Engineer: The target is a DUF6455 domain-containing protein from Rhodobacterales, possibly just one domain of it.
Target sequence: MTPLGDLRRHFLLVKGMAKATDTDVEGAYAAGRLDQDEWAEMVRACRGCQWTKGCEAWLDGGQGAAVAPKPCCNRARLAMVRLEEELAG
Starting nanobody: QVQLVESGGGLVQAGGSLRLSCAASGFTGKVWRMEWYRQAPGKEREGVASIGRSGHGTRYADSVKGRFTISRDNAKNTVYLQMNSLKPEDTAVYYCNVGAFVGAYSDENYWGQGTQVTVSA

A model of the two together, with the target as the first chain:
């Protein structure tokens, strides 16, 4: 049984990944396309992630990308947030 | 060395239009979001418009929706604010703000010096 990662660390990593993929999670939350439970699940998924050091290294590279790297637990969710924003406009 | 250069401000009659520009240079990280803020005399600085790196994710203050349009040219690292149907209440110093992504736990925000917009009745 692997303990969950630190809450603050993973909260910041989710925010960083959203920035790196140009995904406006704050706007989605304000518009009701992302609720509090979905936000909490994104953070919890990241806390259980087996790729945390890889995520940090990728983000530290400053590259950004249109989509999160394949190992990211939030890859699909972040992509969906971006798609919903595009369709809402 | 990071530089933000705003331009396009001036004096205009109510109902008129202005187009503001903010050219960003010298970033070592990726610019992920560019925003416009304004501050009228005696008031706190307020957000006006925001745009993401891809040109999507635009957001506007309620007071400017339908009148102002934010856009960007990524090749020039420049953000624009098209202001139509201007009102005297739009009179303020307008500031460009640029967020740059620099790492897993780090980003930076940079501010321009501002450009004055004055709308006469």
């Amino acid at each position: 049984m692997t303990p969950l990662g630190d809450l603050r660390r993973h909260f910041l990593l989710v925010k960083g990944m959203a920035k790196a993929t140009d995904t406006d999670v704050e706007g989605a939350y304000a518009a009701g396309r992302l609720d509090q439970d979905e936000w909490a699940e994104m953070v919890r998924a990241c806390r259980g992630c087996q790729w945390t050091k890889g995520c940090e290294a990728w983000l530290d590279g400053g590259q950004g990308a249109a989509v999160a790297p394949k190992p990211c637990c939030n890859r699909a969710r972040l992509a969906m947030v971006r798609l919903e924003e595009e369709l809402a406009g | 060395q990071v530089q933000l250069v705003e331009s396009g401000g001036g004096l205009v009659q109510a109902g008129g239009s202005l187009r503001l520009s903010c050219a960003a240079s010298g970033f070592t990280g990726k610019v992920w979001r560019m925003e416009w803020y304004r501050q009228a005399p005696g008031k706190e600085r307020e957000g006006v418009a925001s745009i993401g790196r891809s040109g999507h994710g635009t957001r506007y203050a309620d007071s400017v929706k339908g009148r102002f349009t934010i856009s960007r040219d990524n090749a020039k690292n420049t953000v624009y604010l098209q202001m139509n149907s201007l009102k005297p209440e739009d009179t303020a110093v307008y500031y460009c703000n640029v967020g740059a992504f620099v790492g897993a736990y780090s980003d930076e925000n940079y501010w321009g010096q501002g450009t004055q917009v004055t709308v006469s009745a």
Where is the site?

Analyst: It spans helical residues such as L13, K19, A20 and L59, and loops at 22–24 and 62–66. Numbering is sequential along each chain, not by an antibody scheme. Every structure and outcome here is predicted, and none is measured.

Engineer: The best design so far is our reference. Evaluate G to A at position 52, F to S at 101 and D to Y at 107.

Analyst: The variant probably underperforms the reference, and has no reliable pose. In CDR3, F101 rests against the target's A20, L59 and G62, and D107 pairs with its K19. Losing that ring and charge may hurt, though the added methyl in CDR2 could also matter.

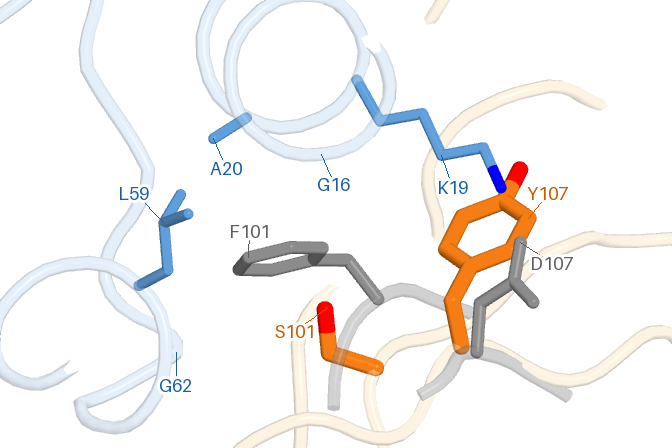
Substitutions at 101 (F to S) and 107 (D to Y) are overlaid on the earlier pose near target K19, A20 and L59, with old side chains gray, new ones orange and target residues blue. These views use one predicted model apiece and draw its polar contacts as dashes; a bond that most other predictions lack is treated as absent in the text.

Engineer: Does S to R at position 54, with G to S at 103, bind more or less avidly?

Analyst: Less avidly, by prediction. S54 in CDR2 hydrogen-bonds to the target's D22, while G103 in CDR3 only grazes its L59 and D60. The variant's placement is uncertain, leaving the cause open.

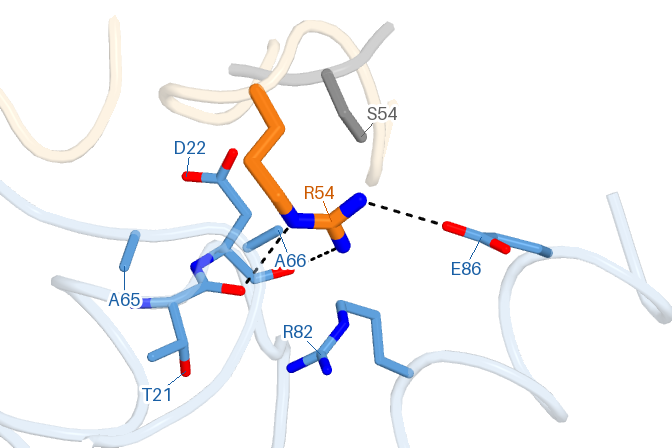
S to R at position 54 is shown with target D22, A66 and R82.

Engineer: Do K to S at position 30 and S to G at 54 push affinity up or down?

Analyst: Neither direction, the prediction suggests. Position 30 in CDR1 still just brushes the target's G62. Glycine keeps the backbone hydrogen bond to target D22, so the serine hydroxyl at 54 seems dispensable.

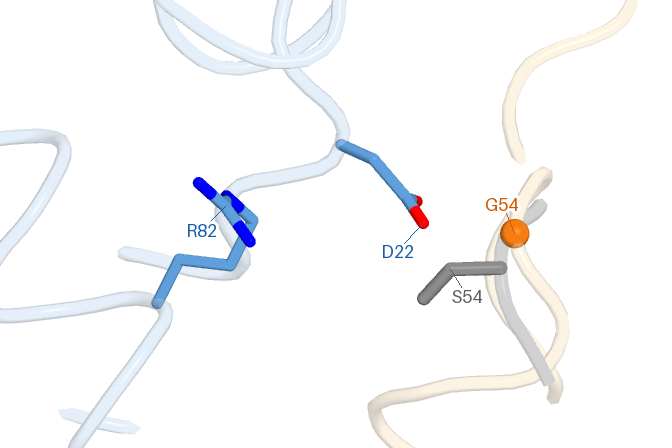
S to G at position 54 is shown with target D22 and R82.

Engineer: Does K to S at position 30, with G to R at 103, gain or lose affinity?

Analyst: It loses predicted affinity, and no dependable pose emerges. S30 is tolerated in the previous variant, so suspicion falls on arginine, perhaps too bulky beside the target's L59 and D60.

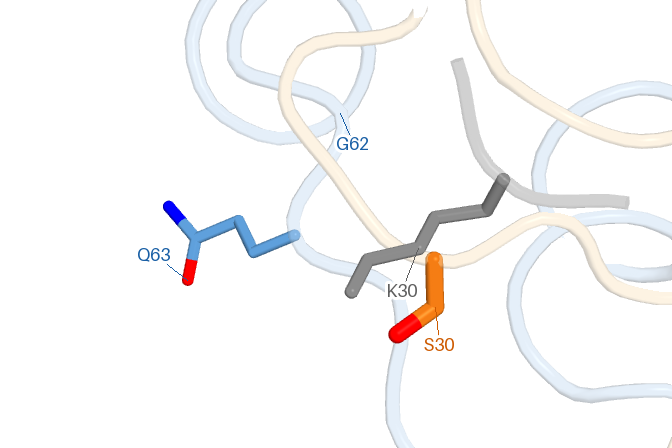
K to S at position 30 is shown with target G62 and Q63.

Engineer: Evaluate Y to F at position 105 with D to Q at 107.

Analyst: It probably underperforms the reference, and cannot be placed confidently. Y105 in CDR3 lies against the target's L12 and L13 and hydrogen-bonds to its R9 and E56. Phenylalanine lacks the hydroxyl, and glutamine cannot form the salt bridge to target K19. Either loss could be responsible.

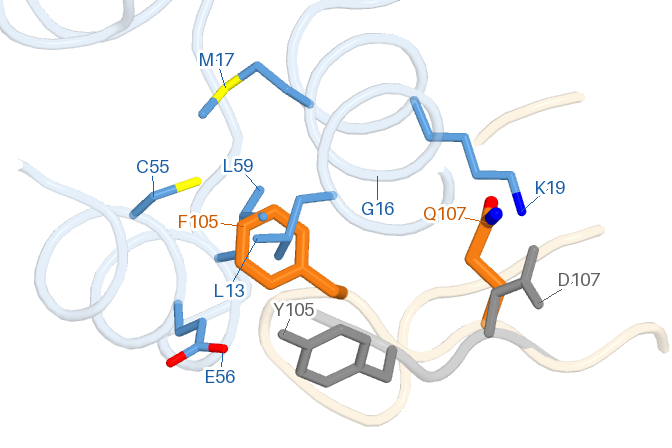
Substitutions at 105 (Y to F) and 107 (D to Q) are overlaid on the earlier pose near target L13, K19 and E56.

Engineer: Does S to R at position 54, with F to L at 101, bind more or less avidly?

Analyst: More avidly, by prediction, so this becomes the reference. Leucine stays hydrophobic but shifts from the target's L59 and G62 toward G16 and K19, keeping A20. R54 leans on target D22, despite the like charge of R82 nearby. Neither substitution can claim the gain alone.

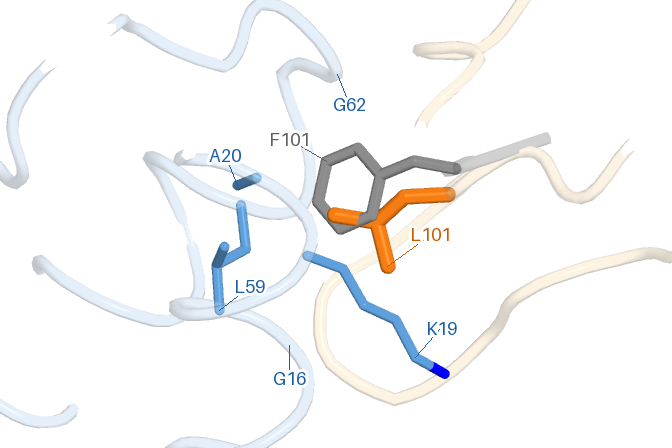
F to L at position 101 is shown with target G16, K19, A20 and L59.

Engineer: Do K to I at position 30 and V to P at 102 push affinity up or down?

Analyst: Down, as modelled, with no trustworthy pose. K30 in this reference contacts the target's A20 and forms a salt bridge with D22, while V102 skims D60. Branched isoleucine may fit poorly, or proline may distort CDR3.

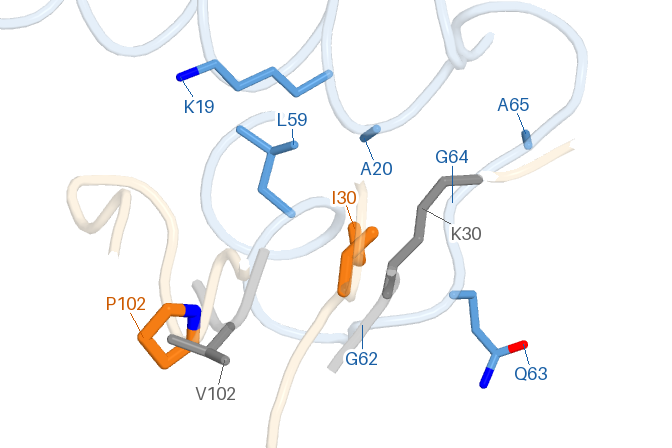
Substitutions at 30 (K to I) and 102 (V to P) are shown with target A20, L59 and G62.

Engineer: Does R to E at position 54, with G to Y at 103, gain or lose affinity?

Analyst: It loses a great deal of predicted affinity, and its pose is unresolved. Glutamate would put negative charge beside the target's D22, and tyrosine might crowd its L59 and D60.

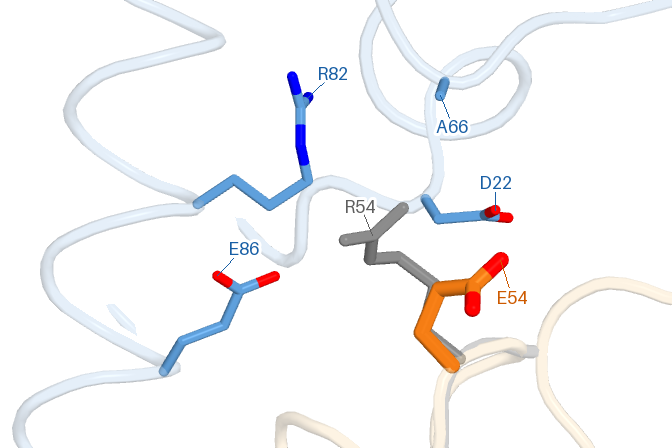
R to E at position 54 is overlaid on the earlier pose near target D22, R82 and E86.

Engineer: Evaluate K to L at position 30.

Analyst: It probably matches the reference, which stays. Leucine gives up the hydrogen bond to target A20 and the salt bridge to D22, but still packs against A20. Nonpolar contact seems sufficient here.

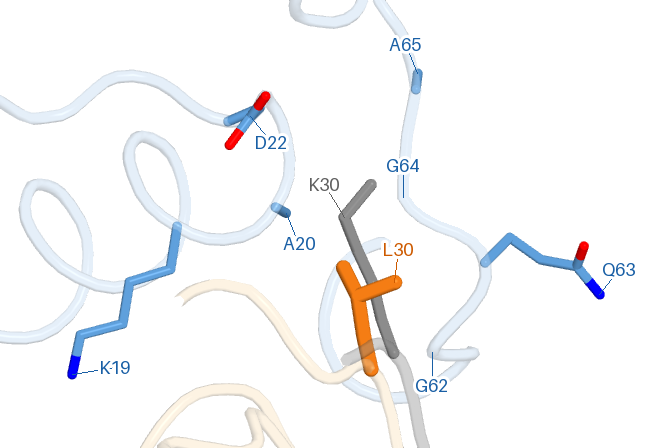
K to L at position 30 is shown with target A20, D22 and G62.

Engineer: Do G to N at position 29, G to M at 52 and G to S at 103 make it bind more or less avidly?

Analyst: More avidly, by prediction, and all three carry forward. Neither G29 nor G52 has a steady contact, but N29 in CDR1 reaches the target's G62, and M52 lies along D22, T23 and D24. S103 remains peripheral. The binder's H56 also meets target E85. The added packing may outweigh a lost salt bridge between binder R33 and target D24.

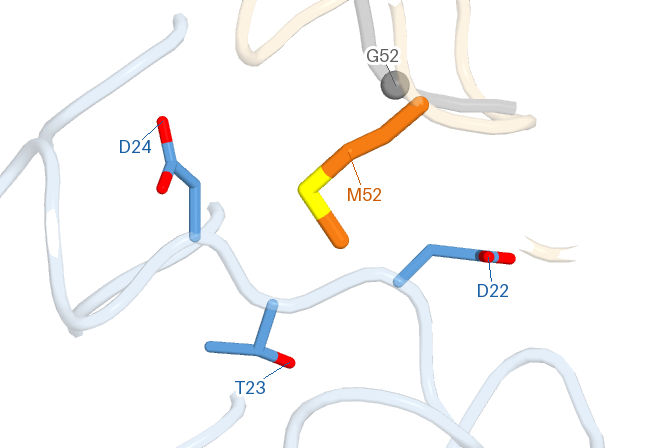
G to M at position 52 is shown with target D22, T23 and D24.

Engineer: Do V to T at position 102 and Y to E at 105 push affinity up or down?

Analyst: Sharply down, as modelled, with no convincing pose. Glutamate removes the ring that covers the target's L12 and L13 and brings like charge toward E56. That seems likelier to hurt than threonine at marginal position 102.

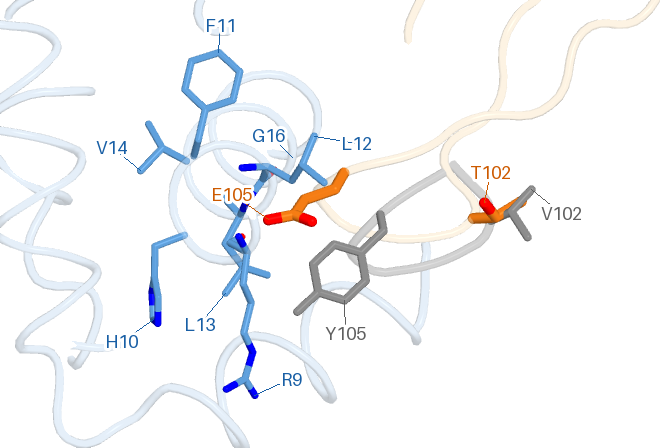
Substitutions at 105 (Y to E) and 102 (V to T) are overlaid on the earlier pose near target R9, L12 and L13.

Engineer: Does K to L at position 30, with E to R at 108, gain or lose affinity?

Analyst: It gains predicted affinity and becomes the reference. L30 trades lysine's polar bonds for packing on the target's A20, G62 and Q63, while binder L101 leaves K19 and A20. Position 108 in CDR3 has no lasting contact either way. Leucine alone is neutral on an earlier reference, so R108 may contribute, though contacts don't show how.

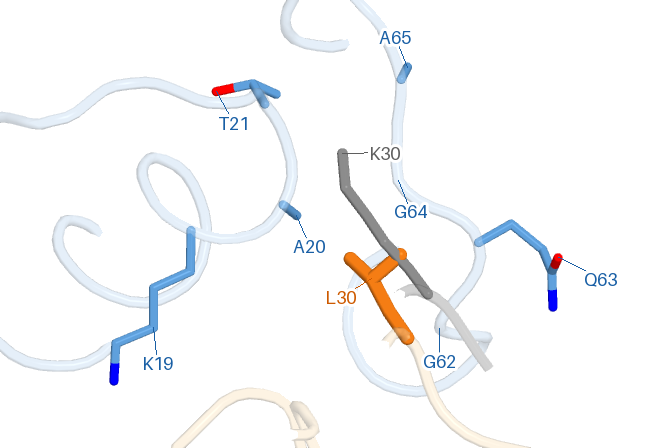
K to L at position 30 is shown with target A20, G62 and Q63.

Engineer: Evaluate G to E at position 55 with A to S at 104.

Analyst: It probably underperforms the reference by a wide margin. S104 in CDR3 keeps alanine's contacts and adds a hydrogen bond to target D60. In CDR2, E55 loses glycine's faint touch on target D22, and the binder's R53 and R54 rearrange their bonds there. Glutamate may disturb that loop, but serine isn't cleared.

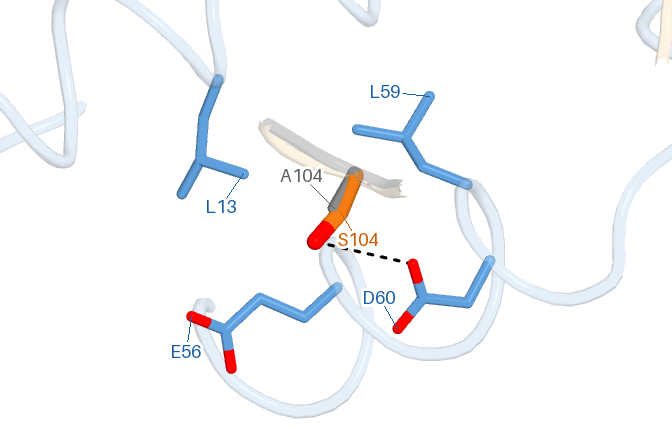
A to S at position 104 is shown with target E56, L59 and D60.

Engineer: Does N to D at position 109 bind more or less avidly?

Analyst: About equally, by prediction, so the reference stays. This CDR3 position has no stable target contact with either residue. Elsewhere, binder H56 swaps a hydrogen bond from target D22 to E85.

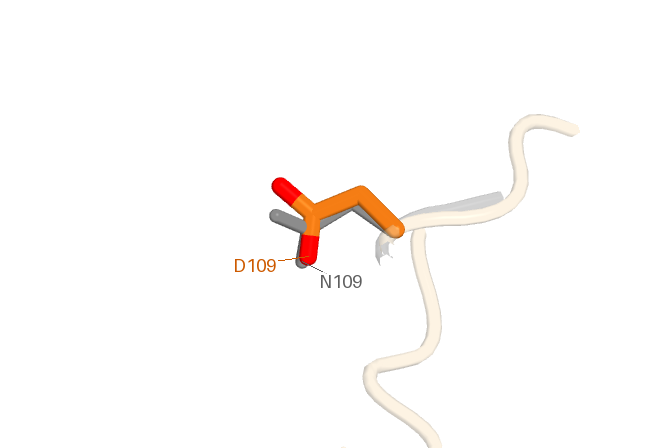
N to D at position 109 is shown, with no target residue close enough to draw.

Engineer: Does I to V at position 51 push affinity up or down?

Analyst: Neither direction, as modelled, and I51 stays. Neither side chain engages the target from this CDR2 position, which may be why one less carbon matters little.

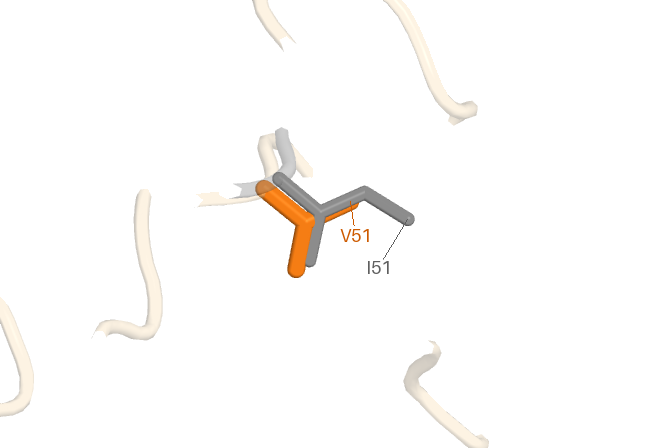
I to V at position 51 is shown, with no target residue within drawing range.

Engineer: Does L to E at position 30, with S to Y at 103, gain or lose affinity?

Analyst: Predicted affinity falls steeply, and the pose becomes uncertain. Glutamate puts a charge where leucine packs against the target's A20 and G62. Tyrosine again adds bulk near its D60. Both could contribute.

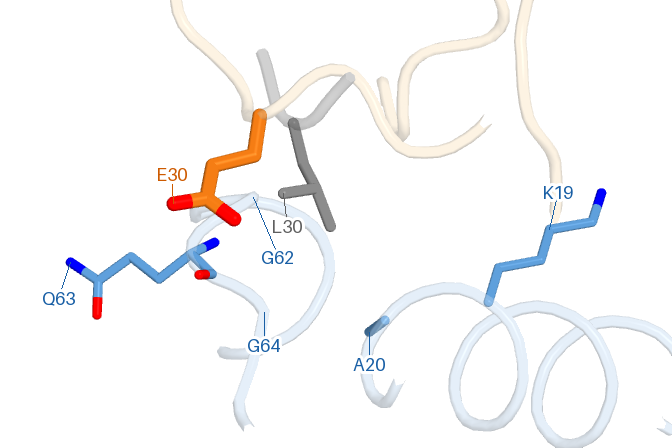
L to E at position 30 is shown with target A20, G62 and Q63.

Engineer: Evaluate M to R at position 52 with R to S at 54.

Analyst: It probably falls far below the reference. R52 gains a salt bridge to target D24 but loses packing on T23 and D24. S54 hydrogen-bonds to D22 but no longer packs on it or A66, and binder H56 loses its hold on D22. The new polar bonds apparently cannot replace that fit.

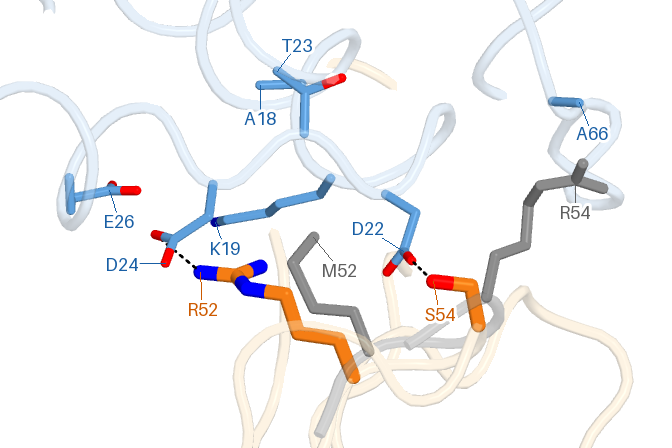
Substitutions at 52 (M to R) and 54 (R to S) are shown with target D22, T23, D24 and A66.

Engineer: Does G to K at position 99 bind more or less avidly?

Analyst: More avidly, by prediction, and it is kept. Neither residue makes steady target contact from this CDR3 position, so contacts don't explain the gain. Loop shape or long-range attraction to the acidic site might.

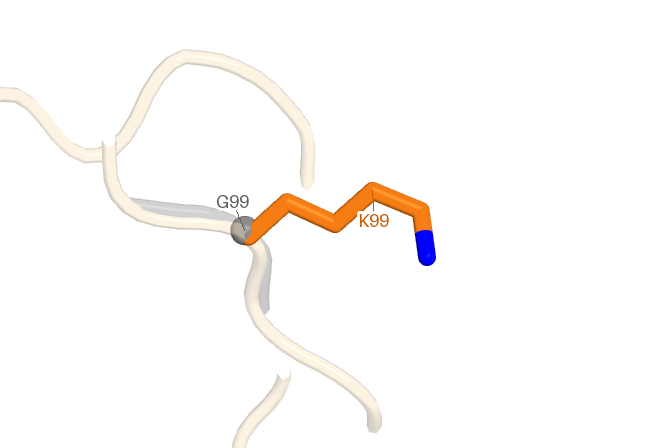
G to K at position 99 is shown, with no target residue near enough to draw.

Engineer: Which design is best overall?

Analyst: That last variant, which is predicted to bind far better than the start, with a confidently modelled interface. It carries N29, L30, M52, R54, K99, L101, S103 and R108.
Final sequence: QVQLVESGGGLVQAGGSLRLSCAASGFTNLVWRMEWYRQAPGKEREGVASIMRRGHGTRYADSVKGRFTISRDNAKNTVYLQMNSLKPEDTAVYYCNVKALVSAYSDRNYWGQGTQVTVSA

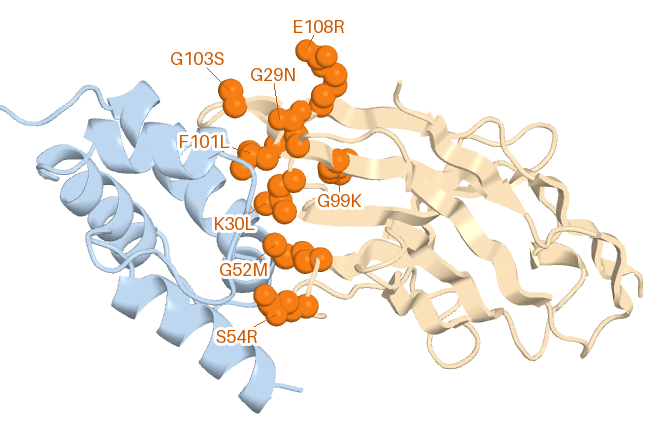
The final complex shows the target in pale blue, the binder in pale orange and side chains that differ from the start as orange spheres.

Engineer: What does this target want from a binder?

Analyst: The predictions favor keeping CDR3's Y105 against the target's R9, L12, L13 and E56, small A104 against L59, and acidic D107 opposite K19, where binder W32 also packs. The target's 22–24 loop suits methionine packing from 52, backbone hydrogen bonds from R53 and R54, and salt bridges to D24 from R59 and R33, the latter present again in the final model. The binder's H56 and G57 hold target E85 and E86, and leucine at 30 covers A20 and G62.

They also favor lysine at 99, and perhaps arginine at 108, without direct contact. They disfavor bulk at 103, glutamate at 30, 54, 55 or 105, and trading CDR2 packing for polar bonds, though each of those warnings comes from combined substitutions.